An alanine on a helix of the acyl carrier protein from Actinomyces lies at the heart of this binding site, its small side chain leaving room for four residues of the starting nanobody (VHH) to gather around it. All structures described here, and every gain, loss or lack of effect, are computed rather than measured.

Target sequence: MAEQSNDDVLAVITQIVSEESGVDAEDITRSTTFAQDLDVDSLGLLTIATQVEERFGVALDDSLIPTLPTVGALVDLVTAKRA

Starting nanobody: QWQLVESGGGLVQAGGSLRLSCTASGFTVSDNLVAWYRQTAGNEREWVAFIDSYGIIDYAKSVKGRFTISRDNAKNTVYLQMNSLKPEDTAVYYCATIDASEYSEDPRSYWGQGTPVTVSS

Predicted starting complex, target first:
């Protein structure tokens, strides 16, 4: 139980995104776009990022967050910073 | 079989520059997350910079503005241009890729052997 895997990152981020967007977690994948698929705007994405920072203990650059096109991009940021 | 090989490390005076290379085989750097880390003796590895398949780039606060990550897809290589080097940047530098596939039950990270960088005052 001491390890954390990339499955944990994707699963946790998916739940956070599901709560903010109202889209069921099972319908969210790495390729899911924030703007088109989830109708999440920049403010919503910053809200998601804050929850992600708190949950994983990582720092995310506020100027970078609005540029993230997909859930997978956010997963990649967190994954790299936790490795 | 996925491999990464770092090169370009060495001894440099403070204020100087070095360019590190990370050449991949078995996978393409344009389709995968590639990140740089560094480690000093007795400490955990510290994330330095990353570039992913979406073209997202980010840097650790301690190197932002001094280091630049880039990618040459034709050579299947990721670079770390390190400018304005400080003695605190002395470390072994590693590049890595992490398989973050949504279908992977046991994601794997793949690491190079590391390239040492020494910055003298």
């Amino acid at each position: 139980m001491a390890e954390q895997s990339n499955d944990d990152v994707l699963a946790v981020i998916t739940q956070i995104v599901s709560e903010e967007s109202g889209v069921d977690a099972e319908d969210i994948t790495r390729s899911t776009t924030f703007a088109q698929d989830l109708d999440v705007d920049s403010l919503g994405l910053l809200t998601i990022a804050t929850q992600v920072e708190e949950r994983f203990g990582v720092a995310l650059d506020d100027s970078l967050i609005p540029t993230l096109p997909t859930v997978g991009a956010l997963v990649d940021l967190v994954t790299a910073k936790r490795a | 079989q996925w491999q990464l090989v770092e090169s370009g490390g060495g001894l440099v005076q403070a204020g100087g520059s070095l360019r590190l290379s990370c050449t991949a085989s078995g996978f393409t750097v344009s389709d995968n997350l590639v990140a740089w880390y560094r480690q000093t003796a007795g400490n955990e590895r510290e994330w330095v910079a990353f570039i992913d398949s979406y073209g997202i780039i980010d840097y650790a606060k301690s190197v932002k503005g001094r280091f630049t990550i880039s990618r040459d897809n034709a050579k299947n290589t990721v670079y770390l241009q390190m400018n304005s080097l400080k003695p605190e940047d002395t470390a072994v530098y590693y590049c890595a890729t992490i398989d973050a596939s949504e279908y992977s039950e046991d994601p794997r990270s793949y690491w190079g052997q590391g390239t040492p960088v020494t910055v003298s005052s």

Numbering runs sequentially along each chain, without an antibody scheme, and residues belong to the binder unless marked as the target's. The alanine, target Ala80, meets Leu33 of CDR1, Phe50 of CDR2 and the framework residues Tyr37 and Trp47. CDR2 also covers target Leu64, Leu68 and Leu77, while CDR3 reaches target Thr29, Arg30 and the N-terminal segment. This design is the first lead.

## Mutant 1

Changing Phe50 to Asp and Asp58 to Tyr is predicted to be severely damaging. In the lead, Phe50 rests against target Asp76, Leu77 and Ala80, and Asp58 forms a salt bridge with target Lys81. The mutant cannot be placed reliably, but putting a carboxylate beside an acidic, partly hydrophobic patch and removing an ion pair are both plausible costs.

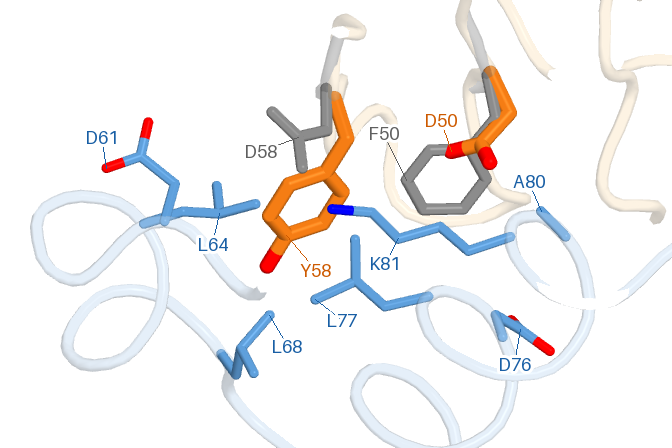
Phe50 to Asp and Asp58 to Tyr are overlaid on the lead's pose, with old side chains gray, new ones orange and target residues, including Asp76, Leu77 and Lys81, blue. In every panel, a dashed line is a polar contact in that particular model; the description keeps to bonds found in a majority of the models.

## Mutant 2

With Asp58 to Leu and Glu102 to Leu, the modelled interface deteriorates. No dependable binding mode emerges. Leucine can replace neither the salt bridge from Asp58 to target Lys81 nor the hydrogen bond from Glu102 to the backbone of target Arg30, and either loss may contribute.

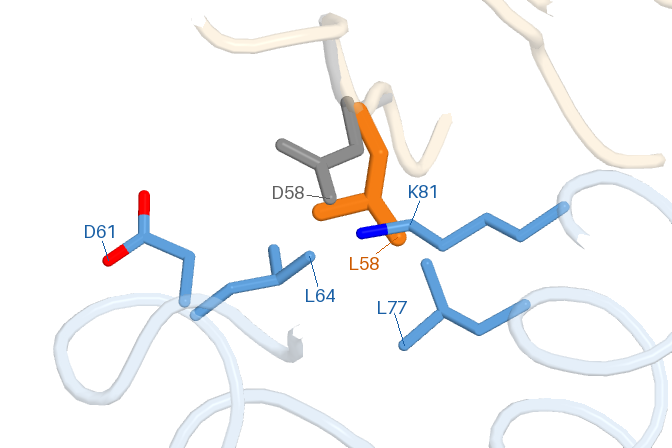
Asp58 to Leu is overlaid on the lead's pose beside target Asp61, Leu64, Leu77 and Lys81.

## Mutant 3

The mutant carrying Tyr54 to Ile and Ala100 to Glu is predicted to bind far worse. Tyr54 lies across target Pro69, Thr70, Gly72 and Ala73 and hydrogen-bonds to the threonine, while the Ala100 backbone bonds to target Arg30. The new arrangement is uncertain, though a branched side chain may cover this surface less well than a flat ring.

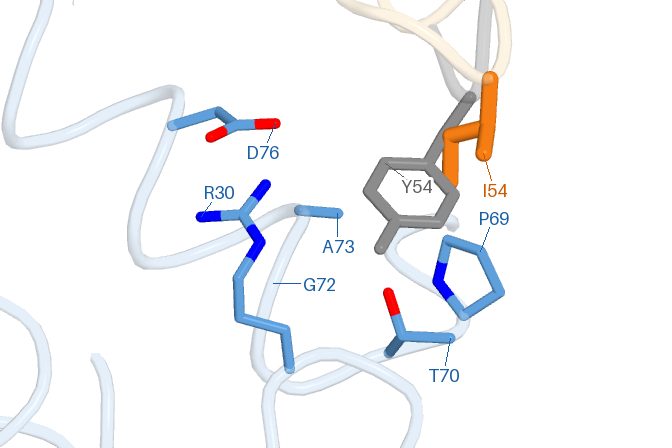
Tyr54 to Ile is shown with target Pro69, Thr70, Gly72 and Ala73.

## Mutant 4

Substituting Tyr54 to Arg and Ala100 to Tyr makes the modelled interface deteriorate sharply. Again the pose is unresolved. A flexible, charged arginine may be a poor replacement for the ring, or the bulk of Tyr100 may disturb the backbone's approach to target Arg30.

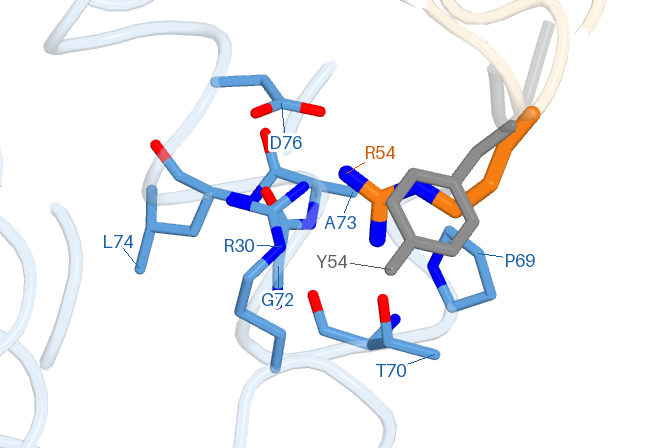
Tyr54 to Arg is overlaid on the lead's pose near target Arg30, Thr70 and Ala73.

## Mutant 5

Tyr54 to Phe together with Asp106 to Tyr is predicted to be advantageous. Phe54 gives up the hydrogen bond to target Thr70 but stays against target Thr70, Gly72 and Ala73, and adds target Arg30. Asp106 only grazes target Asp7, a like charge, whereas Tyr106 lies against target Met1 and Gln4. Ile56 also gains target Pro69, although Glu102 releases target Arg30. The added packing probably outweighs the lost bonds. Both substitutions pass into the current lead.

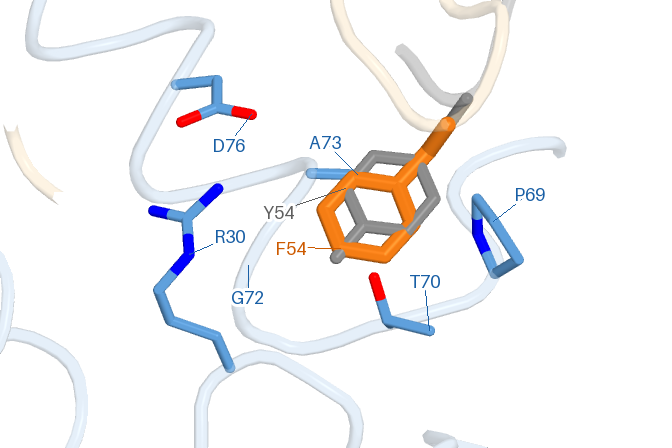
Tyr54 to Phe is shown among target Arg30, Thr70, Gly72 and Ala73.

## Mutant 6

Predicted binding is much worse after Phe54 to Arg and Ile56 to Leu. The mutant has no trustworthy pose. It lacks the ring at 54, and the different branching of leucine may also spoil the fit that Ile56 makes with target Leu64, Leu68 and Pro69.

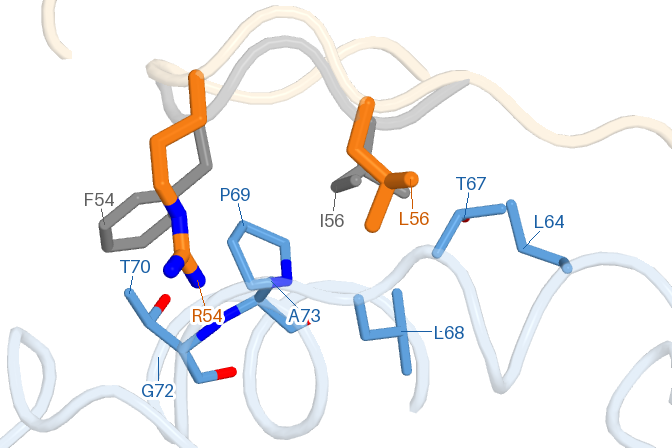
Phe54 to Arg and Ile56 to Leu are overlaid on the lead's pose with target Leu64, Leu68, Pro69 and Thr70.

## Mutant 7

Tyr103 to Asp and Tyr106 to Lys are predicted to be tolerated. Tyr103 only brushes target Asp8, Tyr106 contacts target Met1 and Gln4, and neither replacement finds a steady partner. These contacts therefore appear dispensable. The current lead is unchanged.

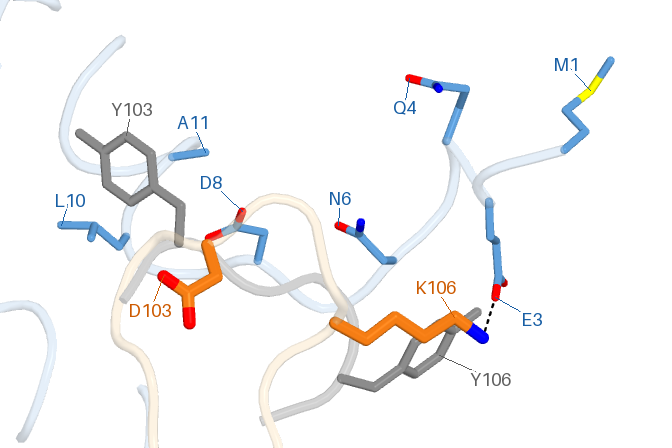
Tyr103 to Asp and Tyr106 to Lys are shown with target Met1, Gln4 and Asp8.

## Mutant 8

The modelled interface deteriorates greatly with Ser53 to Lys and Tyr106 to Ser. Ser53 lightly touches target Arg30 and Asp76, and the mutant's contacts cannot be assigned with confidence. Because mutant 7 loses the Tyr106 contacts without evident cost, suspicion falls on the long, positive Lys53 near target Arg30, although it is not tested alone.

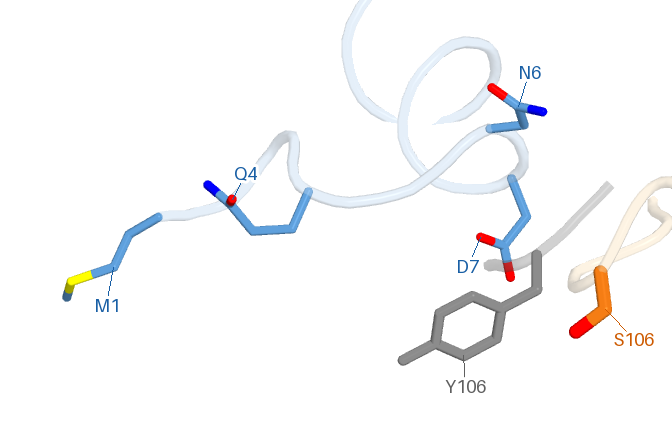
Tyr106 to Ser is shown with target Met1, Gln4, Asn6 and Asp7.

## Mutant 9

With Ile98 to Trp and Ser101 to Asp, the modelled interface improves. Ile98 contacts only target Thr79, while the larger indole spans target Thr79 and Ala83. Ser101 has no steady partner, but Asp101 just reaches the oppositely charged target Arg30. Its neighbour Glu102 gains hydrogen bonds to target Thr29 and the backbone of target Arg30. Wider packing and a better seated CDR3 may both help, and both substitutions are carried forward.

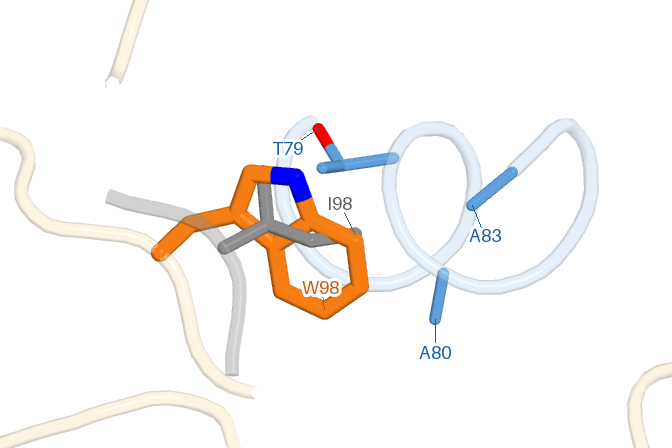
Ile98 to Trp is shown against target Thr79, Ala80 and Ala83.

## Mutant 10

Combining Phe54 to Gln with Tyr103 to Ile is predicted to be highly damaging. Gln54 hydrogen-bonds to target Thr70 but leaves target Gly72 and Ala73 uncovered, and Ile103 loses the tyrosine's contact with target Thr29. The nanobody shifts, and Glu102 loses its bonds to target Thr29 and Ser31. A hydrogen bond at 54 seems not to make up for the ring.

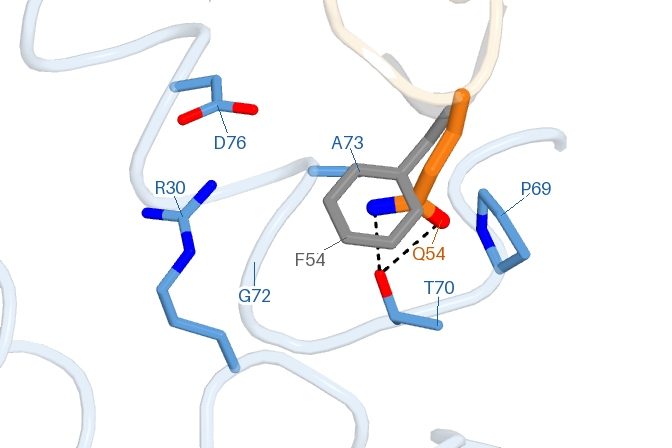
Phe54 to Gln is shown with target Thr70, Gly72 and Ala73.

## Mutant 11

Leu33 to Tyr and Asp101 to Glu give a mutant predicted to bind far worse. Leu33 fits against target Asp76, Thr79 and Ala80, whereas Asp101 has only a glancing contact with target Arg30. Tyrosine may be too large so close to the helix, but no reliable pose is available to support this.

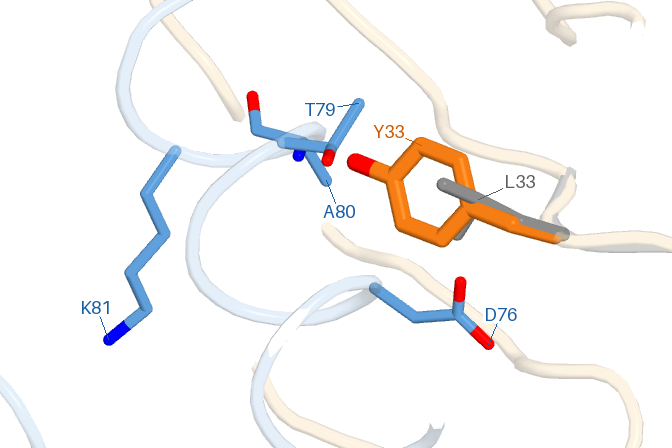
Leu33 to Tyr is overlaid on the lead's pose beside target Asp76, Thr79 and Ala80.

## Mutant 12

Leu33 to Asn with Tyr103 to Met is predicted to be roughly neutral. Asn33 trades the leucine's packing against target Thr79 and Ala80 for a hydrogen bond to target Asp76, and Met103 lets go of target Thr29. Trp98 picks up target Ala80, and Asp52 no longer sits near the like charge of target Asp76. Gains and losses seem to cancel, and the current lead stands.

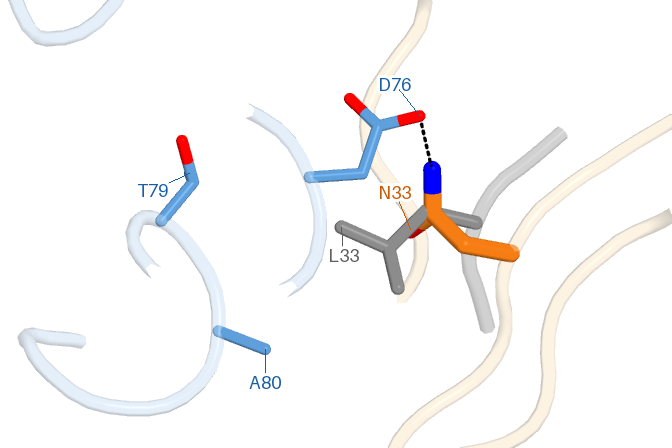
Leu33 to Asn is shown with target Asp76, Thr79 and Ala80.

## Mutant 13

The mutant with Leu33 to Met and Phe50 to Leu is predicted to bind better. Met33 keeps the contacts with target Asp76, Thr79 and Ala80, while Leu50 retains target Leu77 and Ala80 but drops target Asp76. Ile56 now also reaches target Ala73 and Leu77, and Tyr106 gains target Asn6. A flexible side chain paired with a smaller one may let CDR2 settle closer to the helix. Both join the current lead.

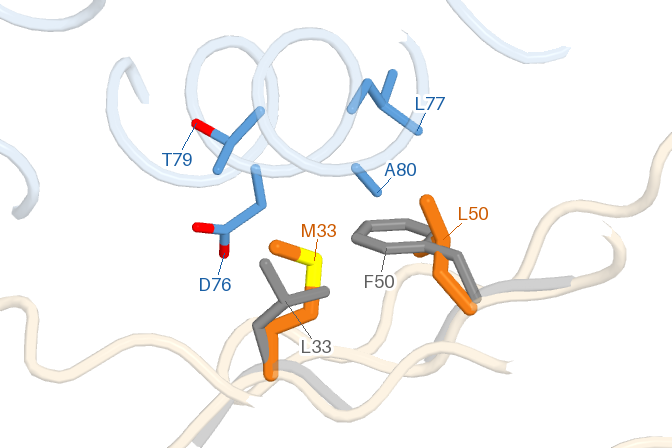
Leu33 to Met and Phe50 to Leu are shown against target Asp76, Leu77, Thr79 and Ala80.

## Mutant 14

After Ile56 to Phe and Asp58 to Tyr, the modelled interface deteriorates severely. The nanobody adopts another orientation, with Phe56 against target Arg30 and Tyr58 against target Arg30, Ser31, Thr70 and Gly72. Both positions leave the target's leucine patch, and the salt bridge to target Lys81 is gone. The original arrangement may have no room for two rings here.

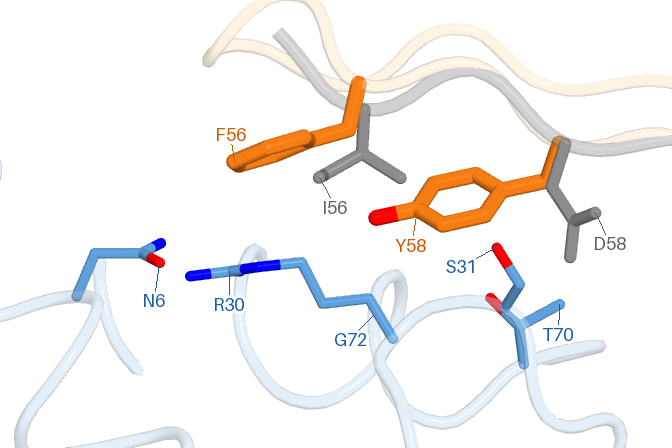
Ile56 to Phe and Asp58 to Tyr are shown near target Arg30, Ser31 and Thr70, with the lead overlaid on the mutant's pose.

## Mutant 15

Asp52 to Gly with the reversion Phe54 to Tyr is predicted to be damaging. Glycine removes a like charge near target Asp76, but also the packing against it. Tyr54 touches target Pro69 and Thr70 but not target Arg30, Gly72 or Ala73, and Leu50 and Ile56 lose contacts with the helix. Glycine may loosen CDR2, though its effect cannot be separated from that of the restored hydroxyl.

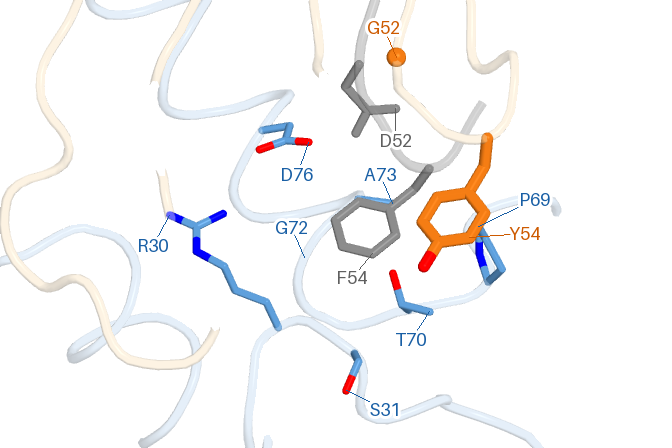
Asp52 to Gly and Phe54 to Tyr are shown with target Pro69, Thr70, Ala73 and Asp76.

## Mutant 16

Predicted binding is essentially unchanged by Tyr103 to Phe and Tyr106 to Leu. Phe103 rests on target Thr29, which the tyrosine only skims. Leu106 keeps target Asp8 but loses target Asn6 and Asp7, and Glu105 is no longer close to the like charge of target Asp8. This edge again appears permissive, and neither substitution is retained.

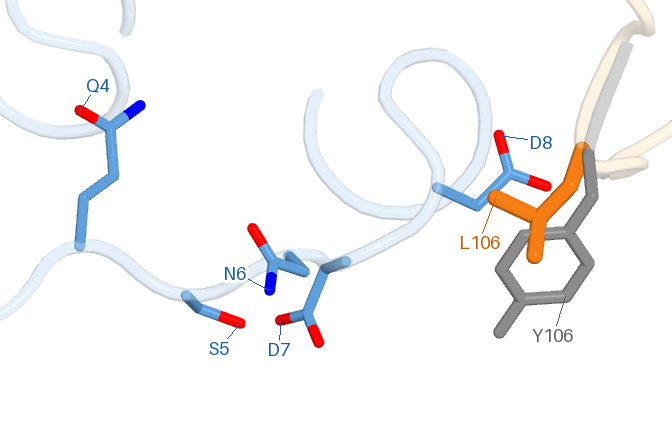
Tyr106 to Leu is shown beside target Asn6, Asp7 and Asp8.

## Mutant 17

With Met33 to Val and Asp101 to Glu, the nanobody is predicted to bind worse. The shorter Val33 keeps target Asp76 and Ala80 but misses target Thr79, and Glu101 loses the faint contact with target Arg30. Trp47, Ile56 and Asp58 each shed a contact with the helix, which gains by Tyr37 and Leu50 apparently do not offset. Glu101 also occurs in mutant 11, so it may contribute to both results.

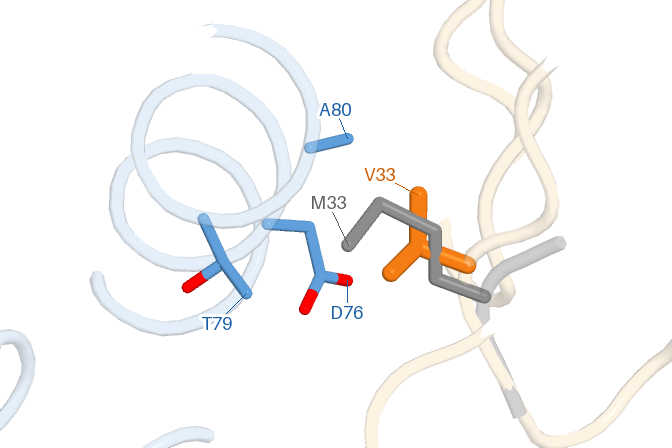
Met33 to Val is shown with target Asp76, Thr79 and Ala80.

## Final design and target preferences

Mutant 13 is the best design overall. Its interface is modelled with confidence, and it is predicted to bind far better than the start. It carries Leu33 to Met, Phe50 to Leu, Tyr54 to Phe, Ile98 to Trp, Ser101 to Asp and Asp106 to Tyr.

Final sequence: QWQLVESGGGLVQAGGSLRLSCTASGFTVSDNMVAWYRQTAGNEREWVALIDSFGIIDYAKSVKGRFTISRDNAKNTVYLQMNSLKPEDTAVYYCATWDADEYSEYPRSYWGQGTPVTVSS

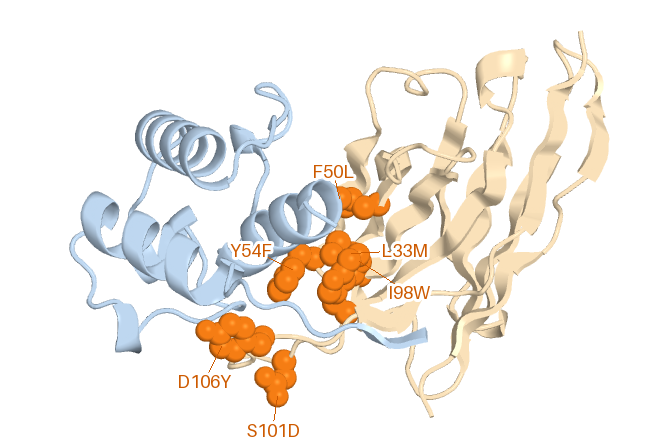
The whole final complex is shown with the target pale blue, the binder pale orange and side chains that differ from the start as orange spheres.

Because the substitutions come in pairs, preferences at single positions are inferences. The predictions favor well-fitted hydrophobic side chains along the helix bearing target Ala80: methionine at 33, leucine at 50, an aromatic ring at 54 (preferably phenylalanine), isoleucine at 56 and tryptophan at 98, alongside the unvaried Tyr37 and Trp47. Around this core they favor keeping the polar anchors, with Asp58 paired to target Lys81, the unvaried Lys64 to target Asp61, and Glu102 hydrogen-bonded to the target loop from Thr29 to Ser31. Positions 103 and 106 accept varied chemistry, and 33 also accommodates a hydrogen-bonding asparagine.

The predictions argue against a nonaromatic residue at 54, an acid at 50, glycine at 52, removal of the carboxylate at 58, and much bulkier side chains at 33, 53, 56 or 100.